# Case Study: A Three-Helix Minibinder on a NifB/NifX Family Protein

The target is a NifB/NifX family molybdenum-iron cluster-binding protein.

Target sequence: MKVAVTYENGEVFQHFGHSEAFKLYEVEGGEVKSSEVVPTNGSGHGALAGFLRERGVEVLICGGIGAGAQNALAEAGIKLYGGVSGSADSAVQALIEGNK

Starting binder, 86 residues: SPEEELLNVLNDIVSDLPGIIKHLEQEVAKMPKYKKEYKGLIKKGKRLVKLYAKAKTLEEKVALAKEADKVSKEALAGIRKIKKAQ

Predicted structure:
């Protein structure tokens, strides 16, 4: 399972459309097997759902997100956990524990 | 529809701006030496939200959202600069 987090300096970034990076986590058997920080390279707002889909993302954890972006993620088949703050790594662990 | 998709993106862009401006205000409050530098940007951001709410045509909304996106990026850069100086 590939999980993305809107990411800045260890934390969940709060403004989805302005995300400059995602941290991508490979999760198998209830464990994080690997992770990497991937820059958006200037992609923003309407382009980010496609950016995530192209990279095989199945789940997104983010902070604030607009209705248009939520619709685009749903159309891309990406499950959304919004309104999250704090450590990116902790947010992924909480997601893993909640899915057990 | 293509028009509905565009409007969704424009609305998303502008809806981000109030939270970003509030965050910039909070950071400026912590380091008042930056107050004069960001006063104009904060004022412009607040004005753009009001103008967008009153916009009646797609063309007006596009122009205002482009300005709002620019202000948001400048405000985020400002937030990062102020935090780095702490």
């Amino acid at each position: 399972m590939k999980v993305a987090v809107t990411y800045e300096n260890g934390e969940v970034f709060q403004h989805f459309g302005h995300s400059e990076a995602f941290k991508l986590y490979e999760v198998e058997g209830g464990e994080v097997k690997s992770s990497e920080v991937v820059p958006t390279n200037g992609s923003g707002h309407g382009a980010l759902a496609g950016f995530l889909r192209e990279r095989g993302v199945e789940v997104l954890i983010c902070g604030g997100i607009g209705a248009g972006a939520q619709n685009a993620l749903a159309e891309a088949g990406i499950k959304l956990y919004g309104g999250v703050s704090g450590s990116a790594d902790s947010a992924v662990q909480a997601l893993i524990e909640g899915n057990k | 529809s293509p028009e509905e998709e565009l409007l969704n993106v424009l609305n998303d862009i502008v809806s981000d701006l109030p939270g970003i401006i509030k965050h910039l205000e909070q950071e400026v409050a912590k380091m008042p030496k930056y107050k004069k530098e960001y006063k104009g940007l904060i004022k412009k951001g607040k004005r753009l939200v009001k103008l967008y709410a009153k916009a009646k045509t797609l063309e007006e909304k596009v122009a205002l959202a482009k300005e709002a996106d620019k202000v948001s990026k400048e405000a985020l850069a400002g937030i990062r600069k102020i935090k780095k100086a702490q």

All structures and outcomes here are computed: the verdicts on binding express predicted interface quality, and no experiment stands behind them.

## 1. I20L

The first mutant carried a single substitution in helix 1 of the binder, I20L. In the template, the starting design, I20 rested against H15 of the target.

The mutant came out behind in the prediction, by a plain margin. L20 still reached H15 and added H18, but farther up the helix binder N8 lost its contact with target G68, and D12 lost its hydrogen bond to the backbone of A67. Leucine is as greasy as isoleucine but differently branched, so the likely cost was one of shape, felt along the helix.

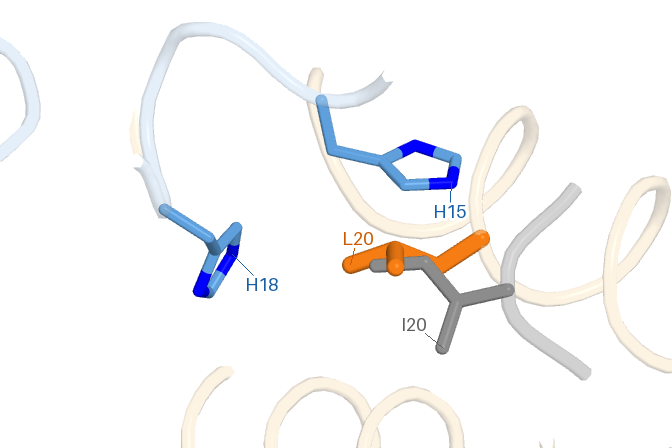
I20L with target residues H15 and H18; the old side chain is gray, the new one orange and the target blue. These views use one predicted model apiece and draw its polar contacts as dashes; the text counts only contacts that most of the models share.

## 2. D69E + K73Y

Both substitutions sat in helix 3. In the template, D69 hydrogen-bonded to target H45, while K73 made only slight contact with H18.

In the prediction this mutant fell far behind. That was not for want of local contacts: E69 hydrogen-bonded to both H18 and H45, and Y73 lay against H18. Meanwhile binder N8 lost G68, and D12 lost G66 and its bond to the backbone of A67. Two bulkier side chains near H18 may have shifted the helix 1 contacts, though the pair cannot be separated.

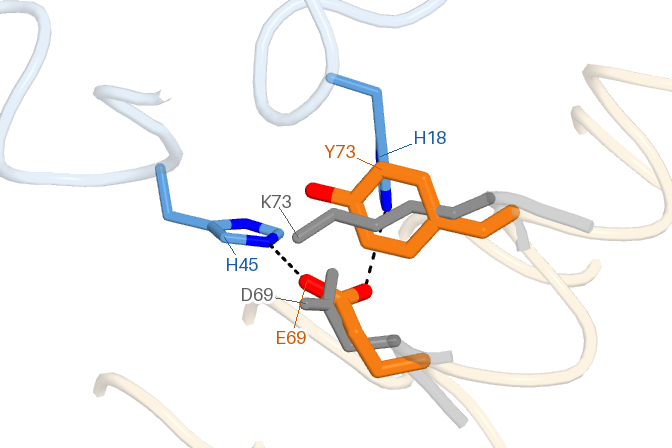
D69E and K73Y with target residues H18 and H45.

## 3. N8Y + V9I + I13L

Three neighbors in helix 1 changed together. In the template, N8 touched target G68, V9 grazed H45 and G46, and I13 sat against H45.

The mutant trailed the template by a wide margin in the prediction. Y8 gained a hydrogen bond to the backbone of G68 and contact with N71, and L13 kept H45, but I9 no longer had a lasting contact. D12 lost G66 and the backbone of A67, and D69 lost its bond to H45. A large aromatic ring beside the small target glycines probably crowded D12, but the other two substitutions may share the blame.

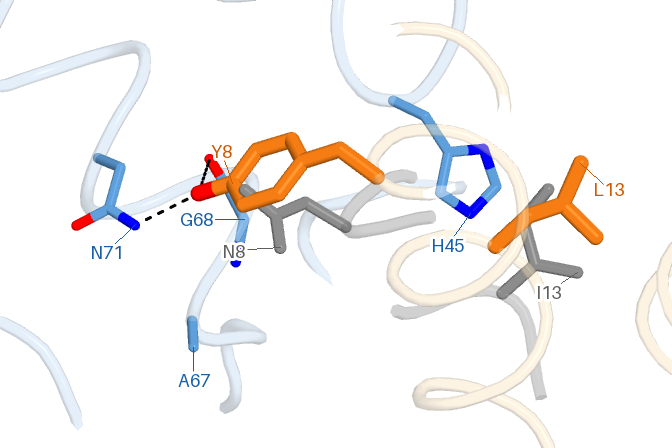
N8Y and I13L with target residues H45, A67, G68 and N71.

## 4. V9T + D12V + D16L

This mutant also altered helix 1 at three positions. V9 made light contact with target H45 and G46. D12 lay against G66 and G68 and hydrogen-bonded to the backbone of A67, G68 and A69. D16 touched H18.

The prediction put it far behind. The model found no reliable placement for it, so its contacts cannot be read. Two of the substitutions exchanged an acid for a greasy side chain, and valine cannot supply the hydrogen bonds D12 had made. That loss is a likely contributor, not a proven cause.

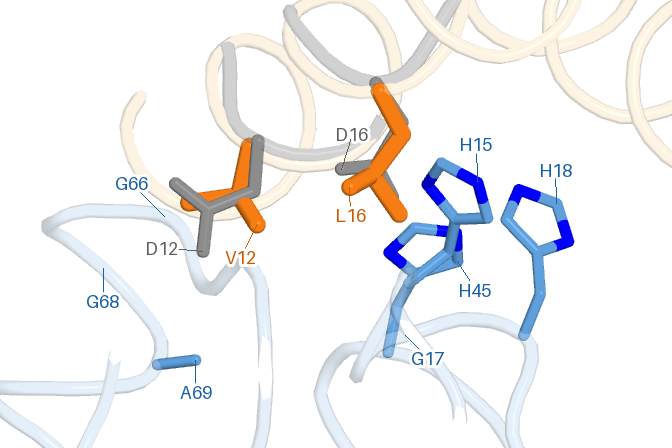
D12V and D16L, laid onto the template's pose, with target residues H15, G17, H18, H45, G66, G68 and A69.

## 5. S72A + L76I + R80Y

Here the substitutions ran along helix 3. In the template, S72 touched target H18, L76 covered F13 and H18, and R80 formed salt bridges with E8 and E20.

Again the mutant came out far behind in the prediction. I76 held F13 and H18 and added H15, A72 kept only a trace of contact with H18, and Y80 moved onto F13. Uncharged tyrosine cannot replace arginine's salt bridges to two target acids, which probably hurt. Helix 1 changed too, with D12 losing G66 and the backbone of A67, so the result has no single clear source.

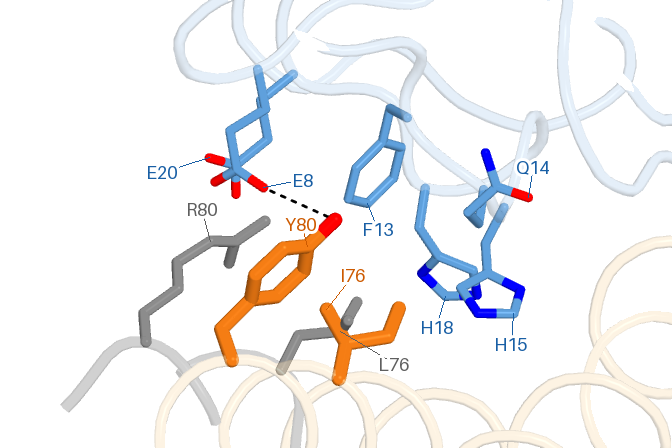
L76I and R80Y with target residues E8, F13, Q14, H15, H18 and E20.

## 6. D69H + R80N

Two polar contacts of helix 3 were altered at once: the hydrogen bond from D69 to target H45, and the salt bridges from R80 to E8 and E20.

This one, too, was predicted to be much worse than the template, and no trustworthy pose emerged. Asparagine is shorter than arginine and carries no charge to offer E8 and E20. Histidine at 69 also gives up the acid that had faced H45. Either change could plausibly do harm, and the mutant does not say which did more.

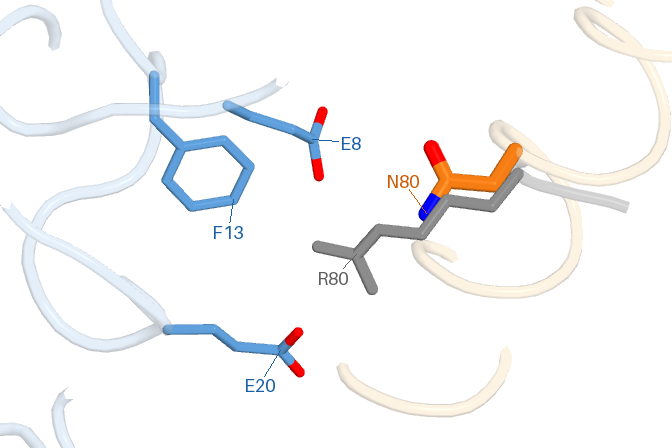
R80N with target residues E8, F13 and E20.

## 7. I20K

Position 20 was now tested with a charged residue, as a lone substitution. I20 was the greasy side chain resting on target H15.

The mutant landed far behind in the prediction, a heavier loss than the plain one seen with leucine. No dependable placement was found, so there are no new contacts to describe. The likely reason is polarity: lysine puts a positive charge where a greasy side chain had met the histidine.

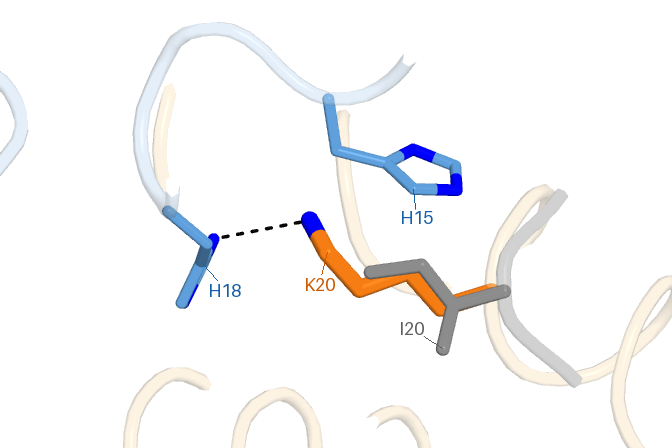
I20K with target residues H15 and H18.

## 8. D69S

This single substitution isolated position 69, whose aspartate hydrogen-bonded to target H45.

The mutant came out behind, plainly but not drastically, in the prediction. S69 only brushed H18, and its bond to H45 was gone. Binder D16 picked up a hydrogen bond to H45, while N8 lost G68. Serine is small and uncharged, so it probably could not stand in for the acid facing H45, and the new bond from D16 did not make up the difference.

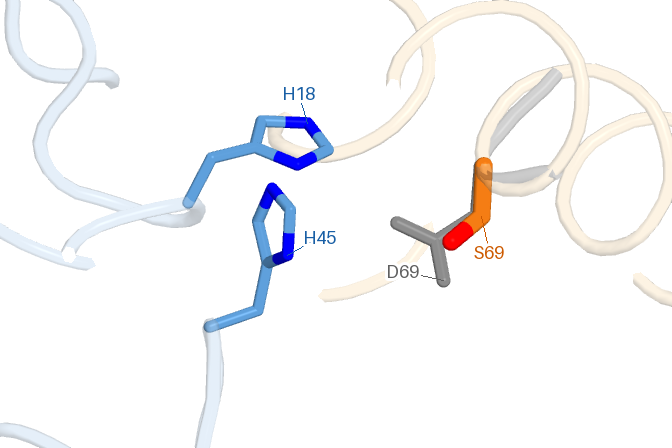
D69S with target residues H18 and H45.

## 9. D12E + L76H

One substitution fell in each contacting helix. D12 lay against target G66 and G68 and bonded to the backbone of A67, G68 and A69; L76 covered F13 and H18.

The prediction placed this mutant far behind, without a pose firm enough to interpret. Glutamate keeps the charge of aspartate but is longer, which may not suit a tight stretch of small residues. Histidine is more polar than leucine, a doubtful exchange against F13. The two effects remain entangled.

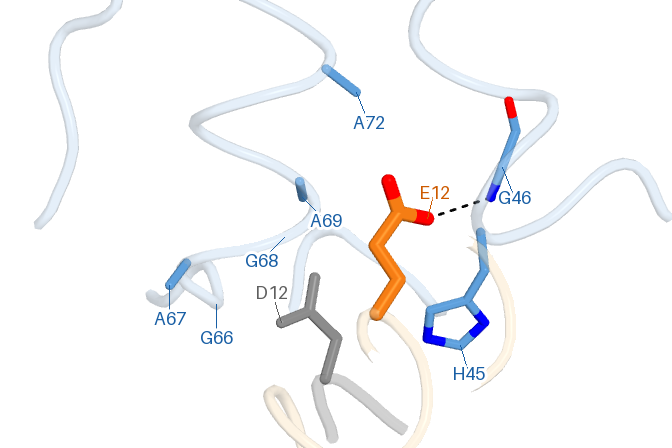
D12E with target residues H45, G46, G66, A67, G68, A69 and A72.

## 10. I20L + S72L + R80H

I20L returned, now joined by two substitutions in helix 3. The template residues touched H15 (I20) and H18 (S72) on the target, and R80 held its salt bridges to E8 and E20.

The mutant finished far behind in the prediction, and its placement was too uncertain to read. I20L alone had cost less, so the added pair probably deepened the loss. Histidine is a shorter and weaker base than arginine, which may have weakened the pairing with the two acids; the part played by S72L is unknown.

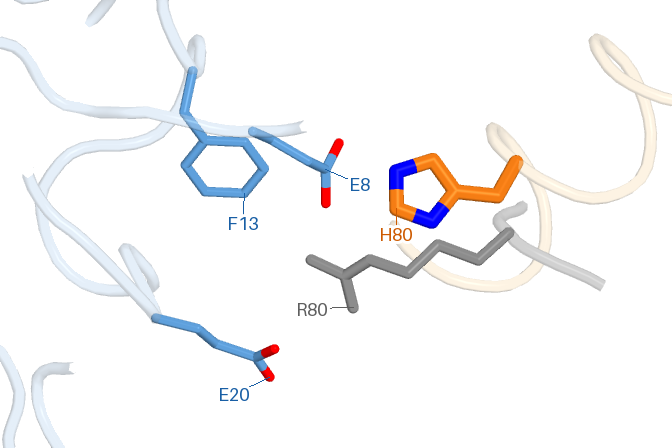
R80H with target residues E8, F13 and E20.

## 11. G19F + D69Q + R80K

In the template, G19 only skimmed target H15, D69 hydrogen-bonded to H45, and R80 bridged E8 and E20.

Despite one conservative exchange, the mutant was far behind in the prediction. K80 kept both salt bridges, as its positive charge would allow. F19 gained nothing firm on H15, and Q69 touched H18 and H45 only lightly, without the hydrogen bond. Loss of the acid at 69 is a likely part of the reason, in keeping with D69S, but the large ring at 19 cannot be excluded.

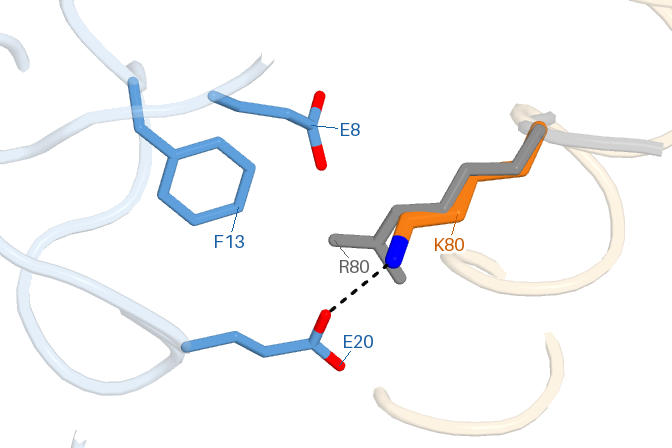
R80K with target residues E8, F13 and E20.

## 12. V9S + D12E + R80Q

V9 made slight contact with target H45 and G46, D12 held the G66 to A69 stretch, and R80 paired with E8 and E20.

Once more the prediction set the mutant far behind, with no pose that could be relied on. Glutamine is neutral, so the salt bridges at 80 could not be kept. Together with the longer acid at 12, that may account for much of the loss, though the shares cannot be divided.

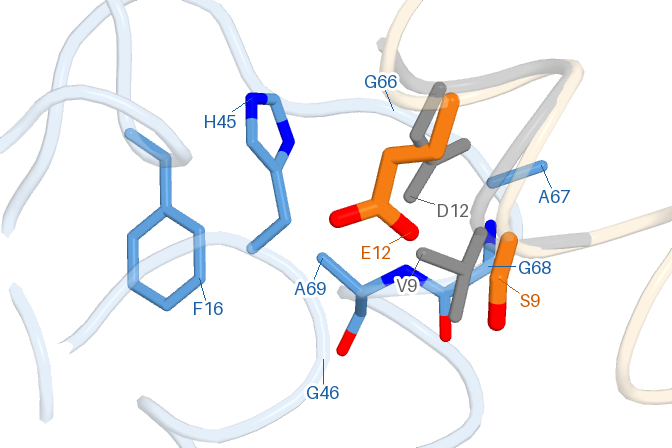
D12E and V9S, laid onto the template's pose, with target residues F16, H45, G46, G66, A67, G68 and A69.

## 13. L10A

This substitution was made alone in helix 1, at a position with no lasting contact with the target.

The mutant came out ahead in the prediction, by a plain margin, and L10A was carried forward in a new template. A10 did not touch the target either. The visible change was at D16, which left H18 and now hydrogen-bonded to H15 and rested on it. Why a smaller side chain at position 10 should help is not explained by the contacts.

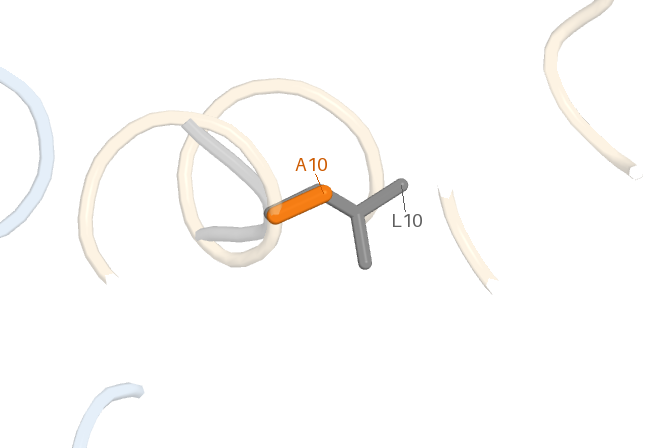
L10A, with no target residue close enough to be drawn.

## 14. D12E + L76M

On the L10A template, D12 still held the stretch from G66 to A69, and L76 still covered target F13 and H18.

The mutant dropped far behind in the prediction. This time its contacts could be read: E12 touched H45, G68 and A69, but its hydrogen bond had moved to the backbone of G46. M76 kept F13 and exchanged H18 for H15, and D69 lost H45. The longer acid probably could not reproduce aspartate's bonds to A67, G68 and A69, although L76M may also have contributed.

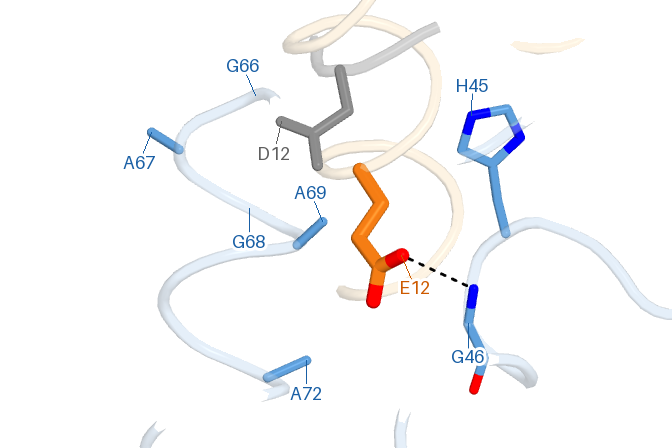
D12E with target residues H45, G46, G66, A67, G68, A69 and A72.

## 15. D16E + P18G

In the L10A template, D16 hydrogen-bonded to target H15 and lay against it, while P18 had no lasting contact with the target.

The pair came out ahead in the prediction, again plainly, and both substitutions joined L10A in the template. E16 now hydrogen-bonded to the backbone of G17, and G18 stayed clear of the target. The longer acid may simply reach a different partner while keeping its charge. Whether D16E, P18G or both brought the gain is unresolved.

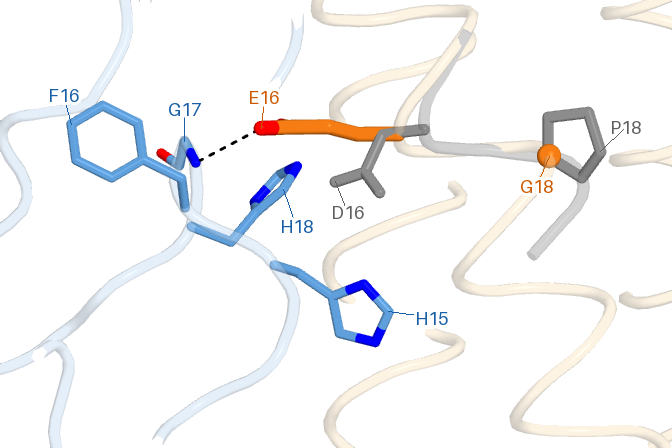
D16E and P18G with target residues H15, F16, G17 and H18.

## 16. E4Q + G40A + A75M

These substitutions were spread over all three helices, one in each. None of the template residues, E4, G40 or A75, had a steady contact with the target.

The mutant moved ahead of the template in the prediction by a plain margin, and all three substitutions were kept. Q4, A40 and M75 were likewise without target contacts. Binder H23 now rested on target H15, but that alone hardly accounts for the result, and no one substitution can be credited.

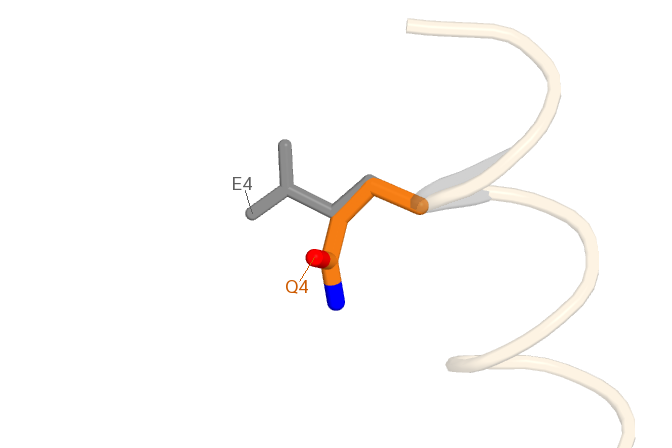
E4Q, with no target residue close enough to be drawn.

## 17. D12Q + K73N

The template now held all six accepted substitutions. In it, D12 kept its contacts with G66 and G68 and its bonds to the backbone of A67, G68 and A69, while K73 lay against H18.

The mutant came out far behind in the prediction. Q12 made only faint contact with H45, G46 and A69, and N73 touched H18 lightly. Binder E16 gained contacts with target H15, F16 and G17 but lost its bond to H45. Glutamine is both longer than aspartate and uncharged, a likely reason for the lost bonds, with K73N a possible accomplice.

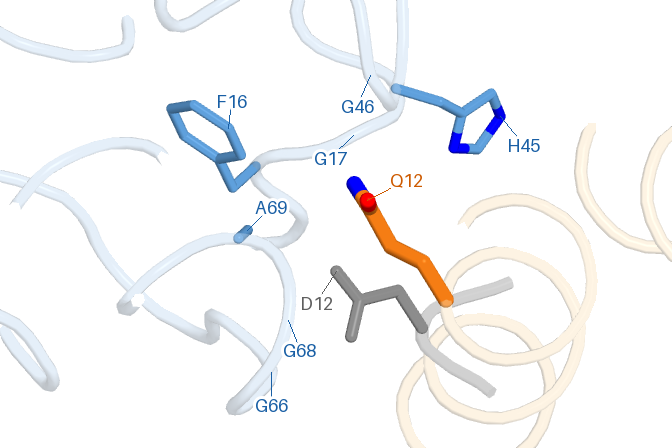
D12Q with target residues F16, G17, H45, G46, G66, G68 and A69.

## The final design

The best design was therefore the template from mutant 16, carrying E4Q, L10A, D16E, P18G, G40A and A75M. It stood far ahead of the starting design in the prediction.

Final sequence: SPEQELLNVANDIVSELGGIIKHLEQEVAKMPKYKKEYKALIKKGKRLVKLYAKAKTLEEKVALAKEADKVSKEMLAGIRKIKKAQ

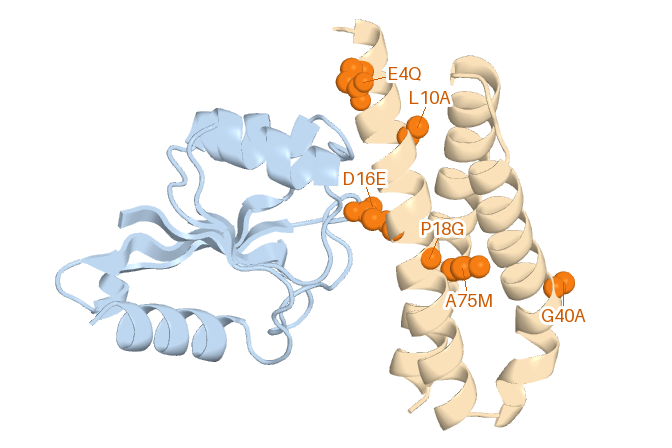
The whole final complex, with the target pale blue, the binder pale orange and the side chains that differ from the start shown as orange spheres.

## What this target wants from a binder

The predictions favor a short acid at position 12, facing the small residues G66 to A69. Valine, glutamate and glutamine there all came with large losses, though always alongside other substitutions. At position 20, which meets H15, they favor isoleucine: leucine alone was plainly worse, and lysine alone far worse. Position 69 is best left as aspartate, bonded to H45. Serine alone was plainly worse, while glutamate, histidine and glutamine failed only in company.

At position 80, a positive charge suits E8 and E20, and arginine is the safest choice. Lysine kept the salt bridges, but in a mutant that lost for reasons not isolated. A greasy leucine at 76 suits F13 and H18; isoleucine, histidine and methionine all appeared in losing combinations. Position 16 seems to accept an acid of either length, with glutamate part of a favorable pair and leucine part of a poor trio.

The things to avoid are a charge at position 20, the loss of the acid at 12 or 69, and the assumption that more contacts mean a better design, since several losing mutants gained some. Finally, the predictions favor looking beyond the interface: L10A helped without touching the target, and so did a trio of substitutions equally remote from it.